Fitting a nanobody to a LURP-one-related protein

A binder that covers charged and polar side chains takes away their water, and it must offer hydrogen bonds, opposite charges or close nonpolar contact in return. That is the problem on this LURP-one-related family protein from Bacillota, where the site mixes lysines, acids and a histidine with a few hydrophobic residues. All structures and binding changes here are computed by a model, and none is measured.

The target sequence, possibly one domain of the protein, is: MKKLFIKQKVFKITDHYPITDENQETIYQVDQDFKLIGNTVRVSDKYGSELFVVSKEVFTLLPRFVVRFANGNEVVLKSRFTLFNKEIDIDPDGLKLFLKGDFFDHNFSLYENNTQIGSITEEYFTWGDTFVLTINDESKQDLIVAIMIAVDCIKDDQEKRR

The starting nanobody is: QVQLVESGGGLVQPGGSLRLSCAASRSNIRLDLPGWYRQAPGKERESVASHISRDSTYYADSVKGRFTISRDNAKNTVYLQMNSLKPEDTAVYYCTTIDPEELRLSWGQGTQVTVSS

Numbering runs sequentially along each chain, without an antibody scheme. At the start, the binder's CDR1 residue D32 forms a salt bridge with target K9, and its framework residues Y37 and S47 hydrogen bond to target D15 and H16. In CDR2, I52 and Y58 flank target H16, while I98 in CDR3 rests against target K9 and T14. Every mutation is made in the binder, on the best design so far.

T57→S + Y58→W, both in CDR2, is predicted to strengthen binding greatly. T57 only grazes target Q29, whereas S57 hydrogen bonds to it through the backbone. W58 keeps the tyrosine's contact with target H16 and D31 and adds a hydrogen bond to D31, plausibly because an indole offers both a broad face and an NH donor. Binder L33 also settles against target V10, T14 and Y17, while I98 leaves target K9. The mutations share the credit, and both are carried forward.

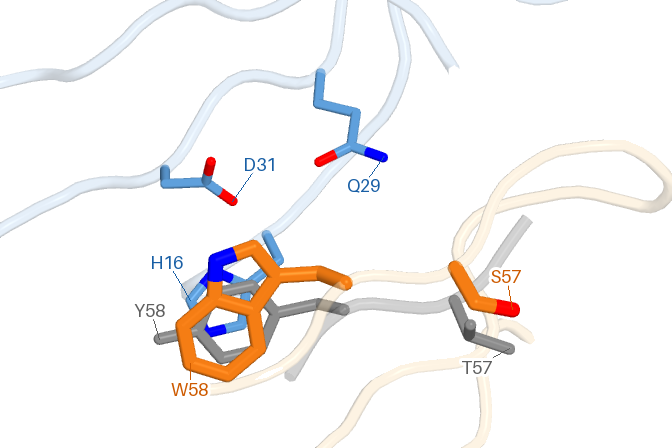
T57→S + Y58→W near target H16, Q29 and D31, with old side chains gray, new ones orange and target residues blue. Each close-up shows one of several predicted models, with close polar atoms joined by dashes; the text follows the consensus of the predictions, so the two can differ.

S53→L + W58→Y + L105→R gives a much poorer predicted binder, which the model cannot place reliably. Leucine lacks the hydroxyl with which S53, in CDR2, bonds to target T26. The design also gives up the tryptophan and puts a charge in CDR3 near target I13, so any of the three could be responsible.

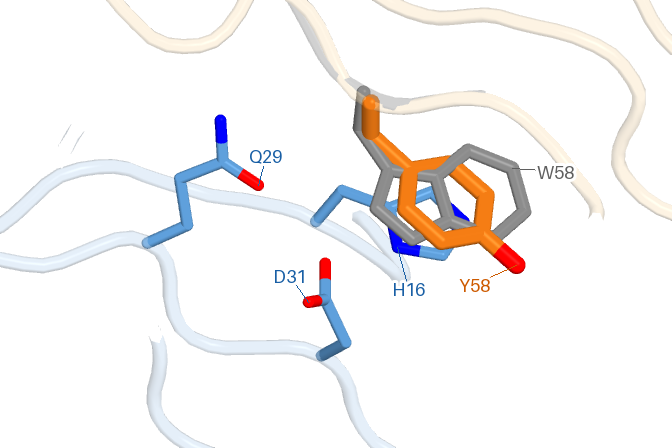
W58→Y near target H16, Q29 and D31, with the variant laid onto the earlier design's pose.

I52→M + S53→R is computed to be strongly unfavorable, again without a dependable binding mode. Beforehand, I52 nestles among target H16, Y17, P18 and Q29, and S53 lies against target P18. Two long, flexible side chains may fit poorly where compact ones sat.

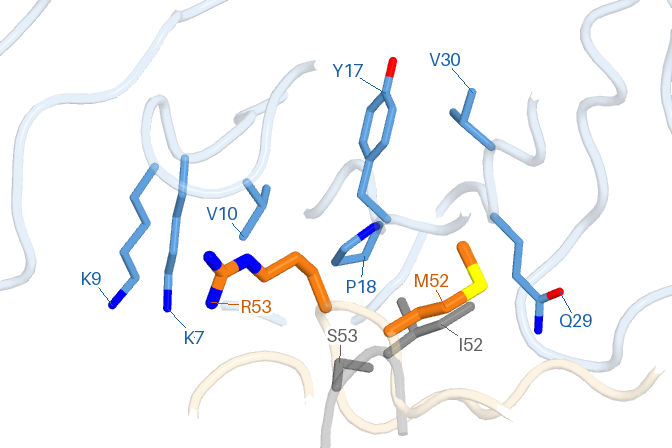
I52→M + S53→R near target Y17, P18 and Q29, with the variant laid onto the earlier design's pose.

L103→F + L105→R, in CDR3, is predicted to weaken binding sharply and leaves the complex uncertain. Both leucines only brush target I13, and L105 also skims target T14. Light contact evidently does not guarantee room for a larger or charged replacement.

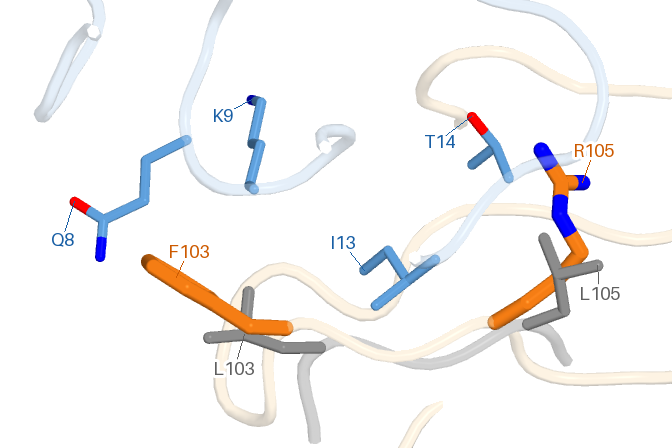
L103→F + L105→R near target K9, I13 and T14.

W58→Y + I98→V makes a poorer predicted binder. Tyrosine still touches target H16 and D31 but loses the hydrogen bond, and valine meets target K9 where isoleucine met V10 and T14. Binder Y37 gains contact with target D15, but L33 loses the contacts that arrived with the first design. This is consistent with a role for W58, without isolating it.

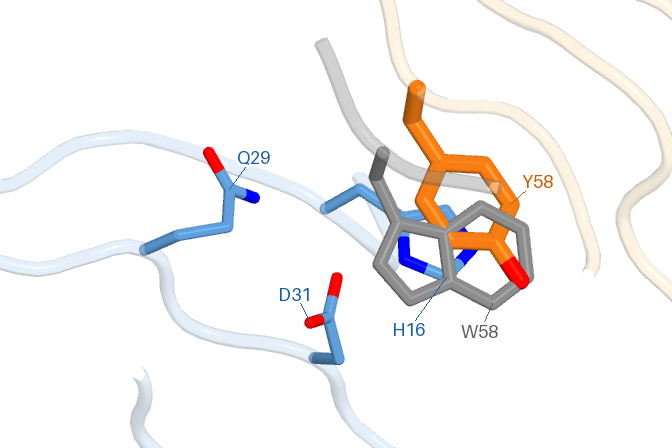
W58→Y near target H16, Q29 and D31.

R54→P + I98→V + L103→E leaves predicted binding about the same. In CDR2, proline gives up the arginine's salt bridge to target E25 and its hydrogen bond to the backbone of target N23. V98 makes only faint contact, while E103 lies more firmly against target I13 than leucine did. Binder D55 also loses its close approach to the like-charged target E25, so gains and losses may cancel. None of these mutations is kept.

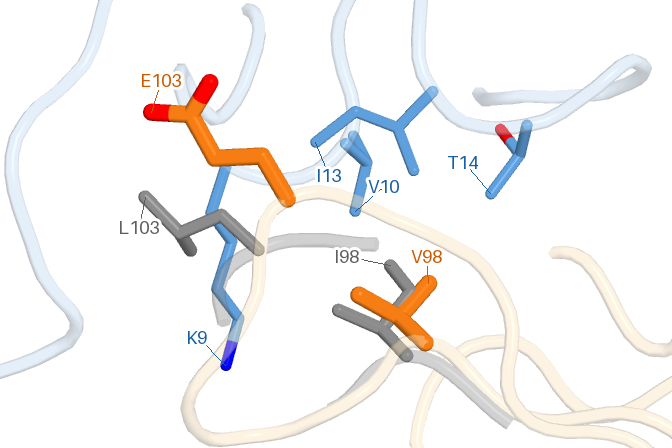
I98→V + L103→E near target K9, V10, I13 and T14.

R54→D alone is computed to be unfavorable. Aspartate loses the same links to target N23 and E25, and binder L33, I52 and S53 each give up some contact. Since the proline design held level without those links, the added cost may come from placing another acid near target E25.

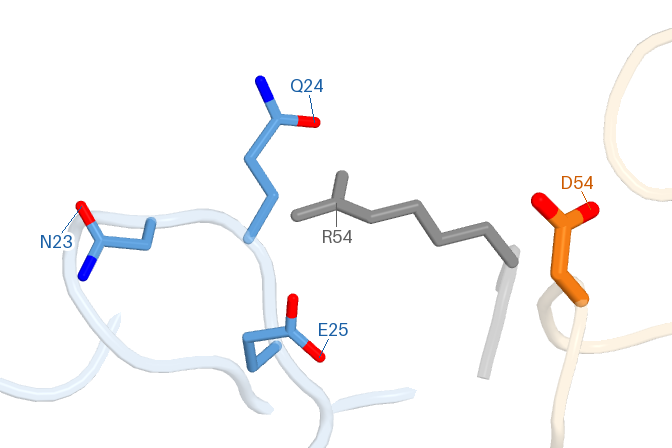
R54→D near target N23, Q24 and E25.

With S50→D + D55→E + L105→M, binding is predicted to weaken greatly, and no trustworthy arrangement emerges. In CDR2, S50 had rested against target H16, while D55 had hydrogen bonded to the side chain and backbone of target T26 and paired with target K46. Glutamate keeps the charge but may overreach that network, though the other mutations could equally be at fault.

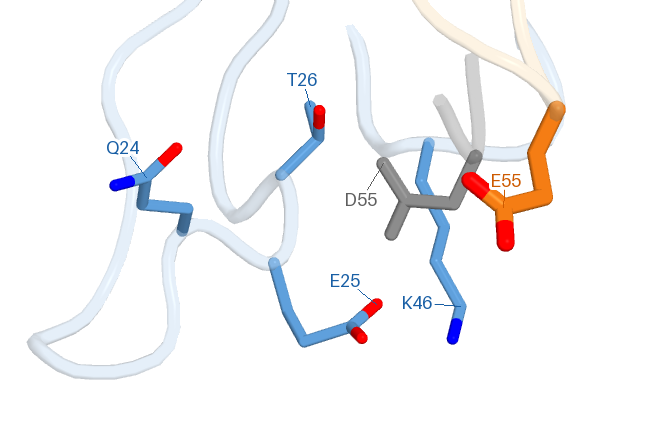
D55→E near target E25, T26 and K46.

L103→Y + R104→D + L105→I yields a poorer predicted binder. Y103 reaches target K9 and I105 sits more closely against target I13 and T14, while D104, like the arginine, hardly meets I13. Elsewhere, binder L33, S53 and R54 lose contacts with target T14, P18 and N23, respectively. A closer CDR3 may thus come at the other loops' expense.

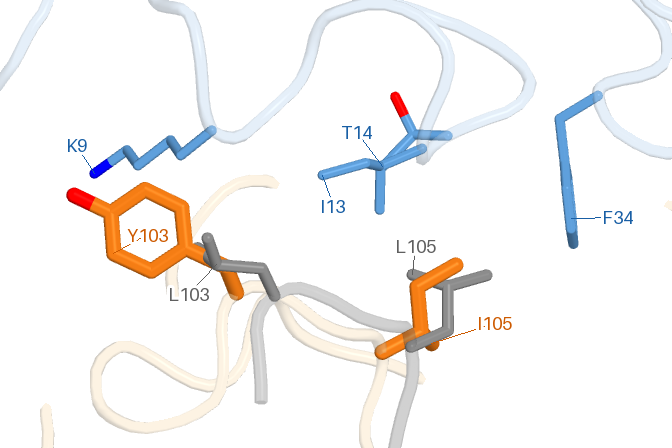
L103→Y + L105→I near target K9, I13 and T14.

R54→A + W58→Y + I98→P is computed to be highly unfavorable. Alanine has no lasting contact, tyrosine keeps target H16 but loses D31, and proline keeps target T14 but loses V10. Binder L33 again comes away from target V10, T14 and Y17. L105 gains contact with target I13, apparently too little to offset losses in all three CDRs.

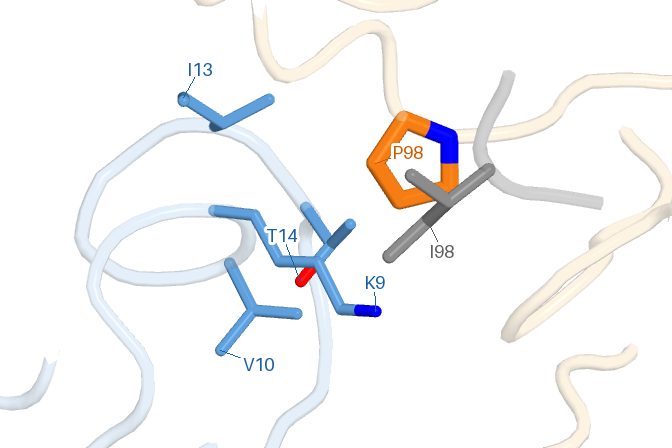
I98→P near target K9, V10, I13 and T14.

I52→L + S53→T + I98→V is predicted to strengthen binding. L52 has the same target neighbors as isoleucine, and T53 preserves both the contact with target P18 and the hydrogen bond to T26. V98 shifts from target V10 and T14 to K9, and binder R54 loses its bond to the target N23 backbone. These contacts do not explain the gain, though a subtly better fit in CDR2 is possible. All three mutations are carried forward.

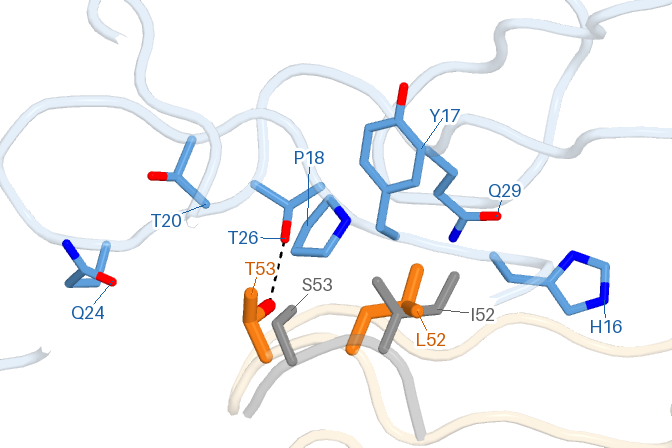
I52→L + S53→T near target H16, Y17, P18, T26 and Q29.

L105→W on its own gives a far poorer predicted binder, with no well-defined docking. The leucine only skims target I13 and T14, yet this single change suffices. A bulky indole may crowd that edge or alter the shape of CDR3.

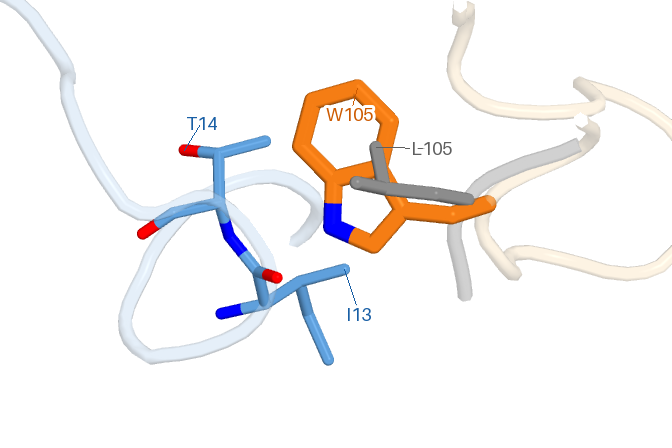
L105→W near target I13 and T14, with the variant laid onto the earlier design's pose.

T53→S + D55→S + W58→Y is predicted to weaken binding greatly. S53 still bonds to target T26 but leaves P18. S55 gains a hydrogen bond to target E25 while surrendering the aspartate's bonds to T26 and salt bridge to K46, and neighboring binder S56 loses its hold on target Q29 and K46. Y58 touches target H16, Q29 and D31 without a hydrogen bond. Removing a like-charge pair seems poor compensation for so much lost polar bonding.

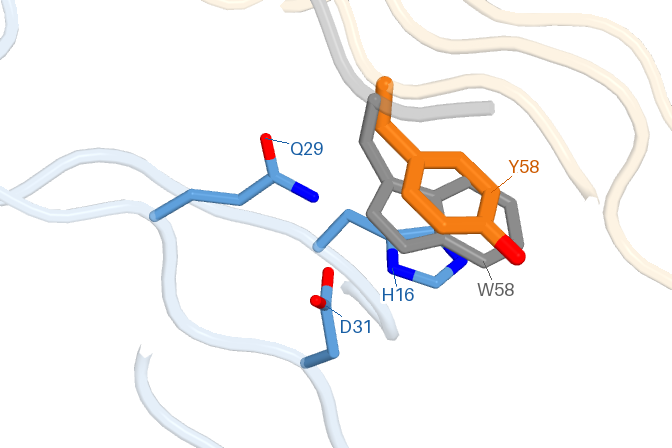
W58→Y near target H16, Q29 and D31.

D55→K + W58→Y is also computed to be very unfavorable, and the model finds no convincing complex. Lysine might complement target E25, but it puts a positive charge where aspartate paired with target K46. The simultaneous loss of tryptophan prevents blaming the reversal alone.

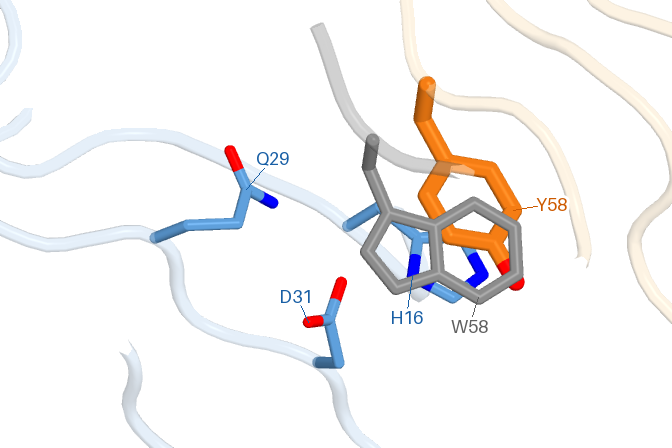
W58→Y near target H16, Q29 and D31.

P100→W, in CDR3, produces a better predicted binder and is kept. Proline has no persistent target contact, whereas tryptophan lies against target K7, V10 and I13. Its ring probably covers the two hydrophobic residues and the lysine's hydrocarbon stem. Binder V98 gains target I13 and L33 trades target V10 and Y17 for P18. Binder D32 loses its salt bridge to target K9 and now pairs with K7.

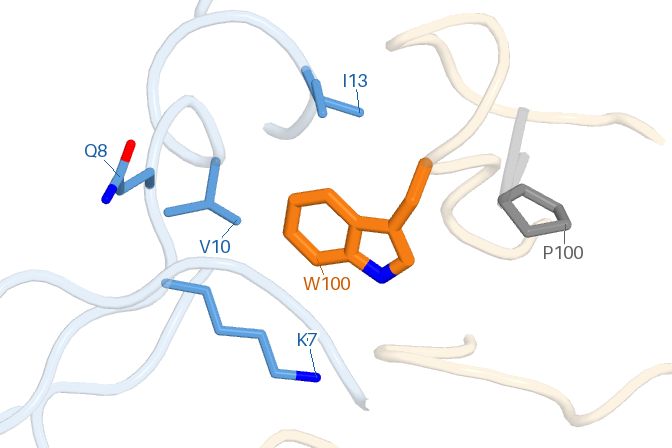
P100→W near target K7, Q8, V10 and I13.

The best design overall carries I52→L + S53→T + T57→S + Y58→W + I98→V + P100→W. It is a far better predicted binder than the start, with a confidently modelled interface.

Its sequence is: QVQLVESGGGLVQPGGSLRLSCAASRSNIRLDLPGWYRQAPGKERESVASHLTRDSSWYADSVKGRFTISRDNAKNTVYLQMNSLKPEDTAVYYCTTVDWEELRLSWGQGTQVTVSS

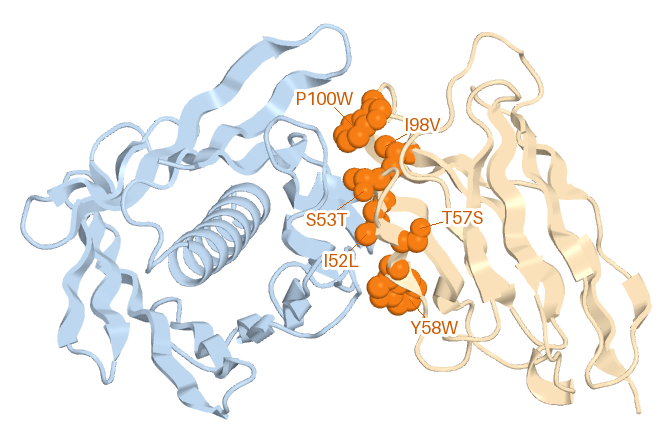
The whole final complex, with the target pale blue, the binder pale orange and side chains that differ from the start as orange spheres.

Against this target, the predictions favor a CDR2 that combines close packing with polar bonds. That means an aliphatic residue at binder position 52 among target H16, Y17, P18 and Q29, a small hydroxyl side chain at 53 for target T26, and aspartate at 55 for target T26 and K46. Serines at 56 and 57 bond to target Q29, and tryptophan at 58 spans target H16 and D31, although most of these preferences are inferred from combined mutations. Binder D32, Y37 and S47 supply further polar links, and in CDR3 a large aromatic at 100 is favored over target K7, V10 and I13, supported by valine at 98 and leucine at 103.

The clearest things to avoid, each unfavorable alone in the predictions, are aspartate at 54 and tryptophan at 105. Large residues at 53, replacements for D55 and a return to tyrosine at 58 appear only in poorer predicted binders, though always alongside other mutations. Bulk is favored where it finds target surface to cover while leaving the CDR2 network intact.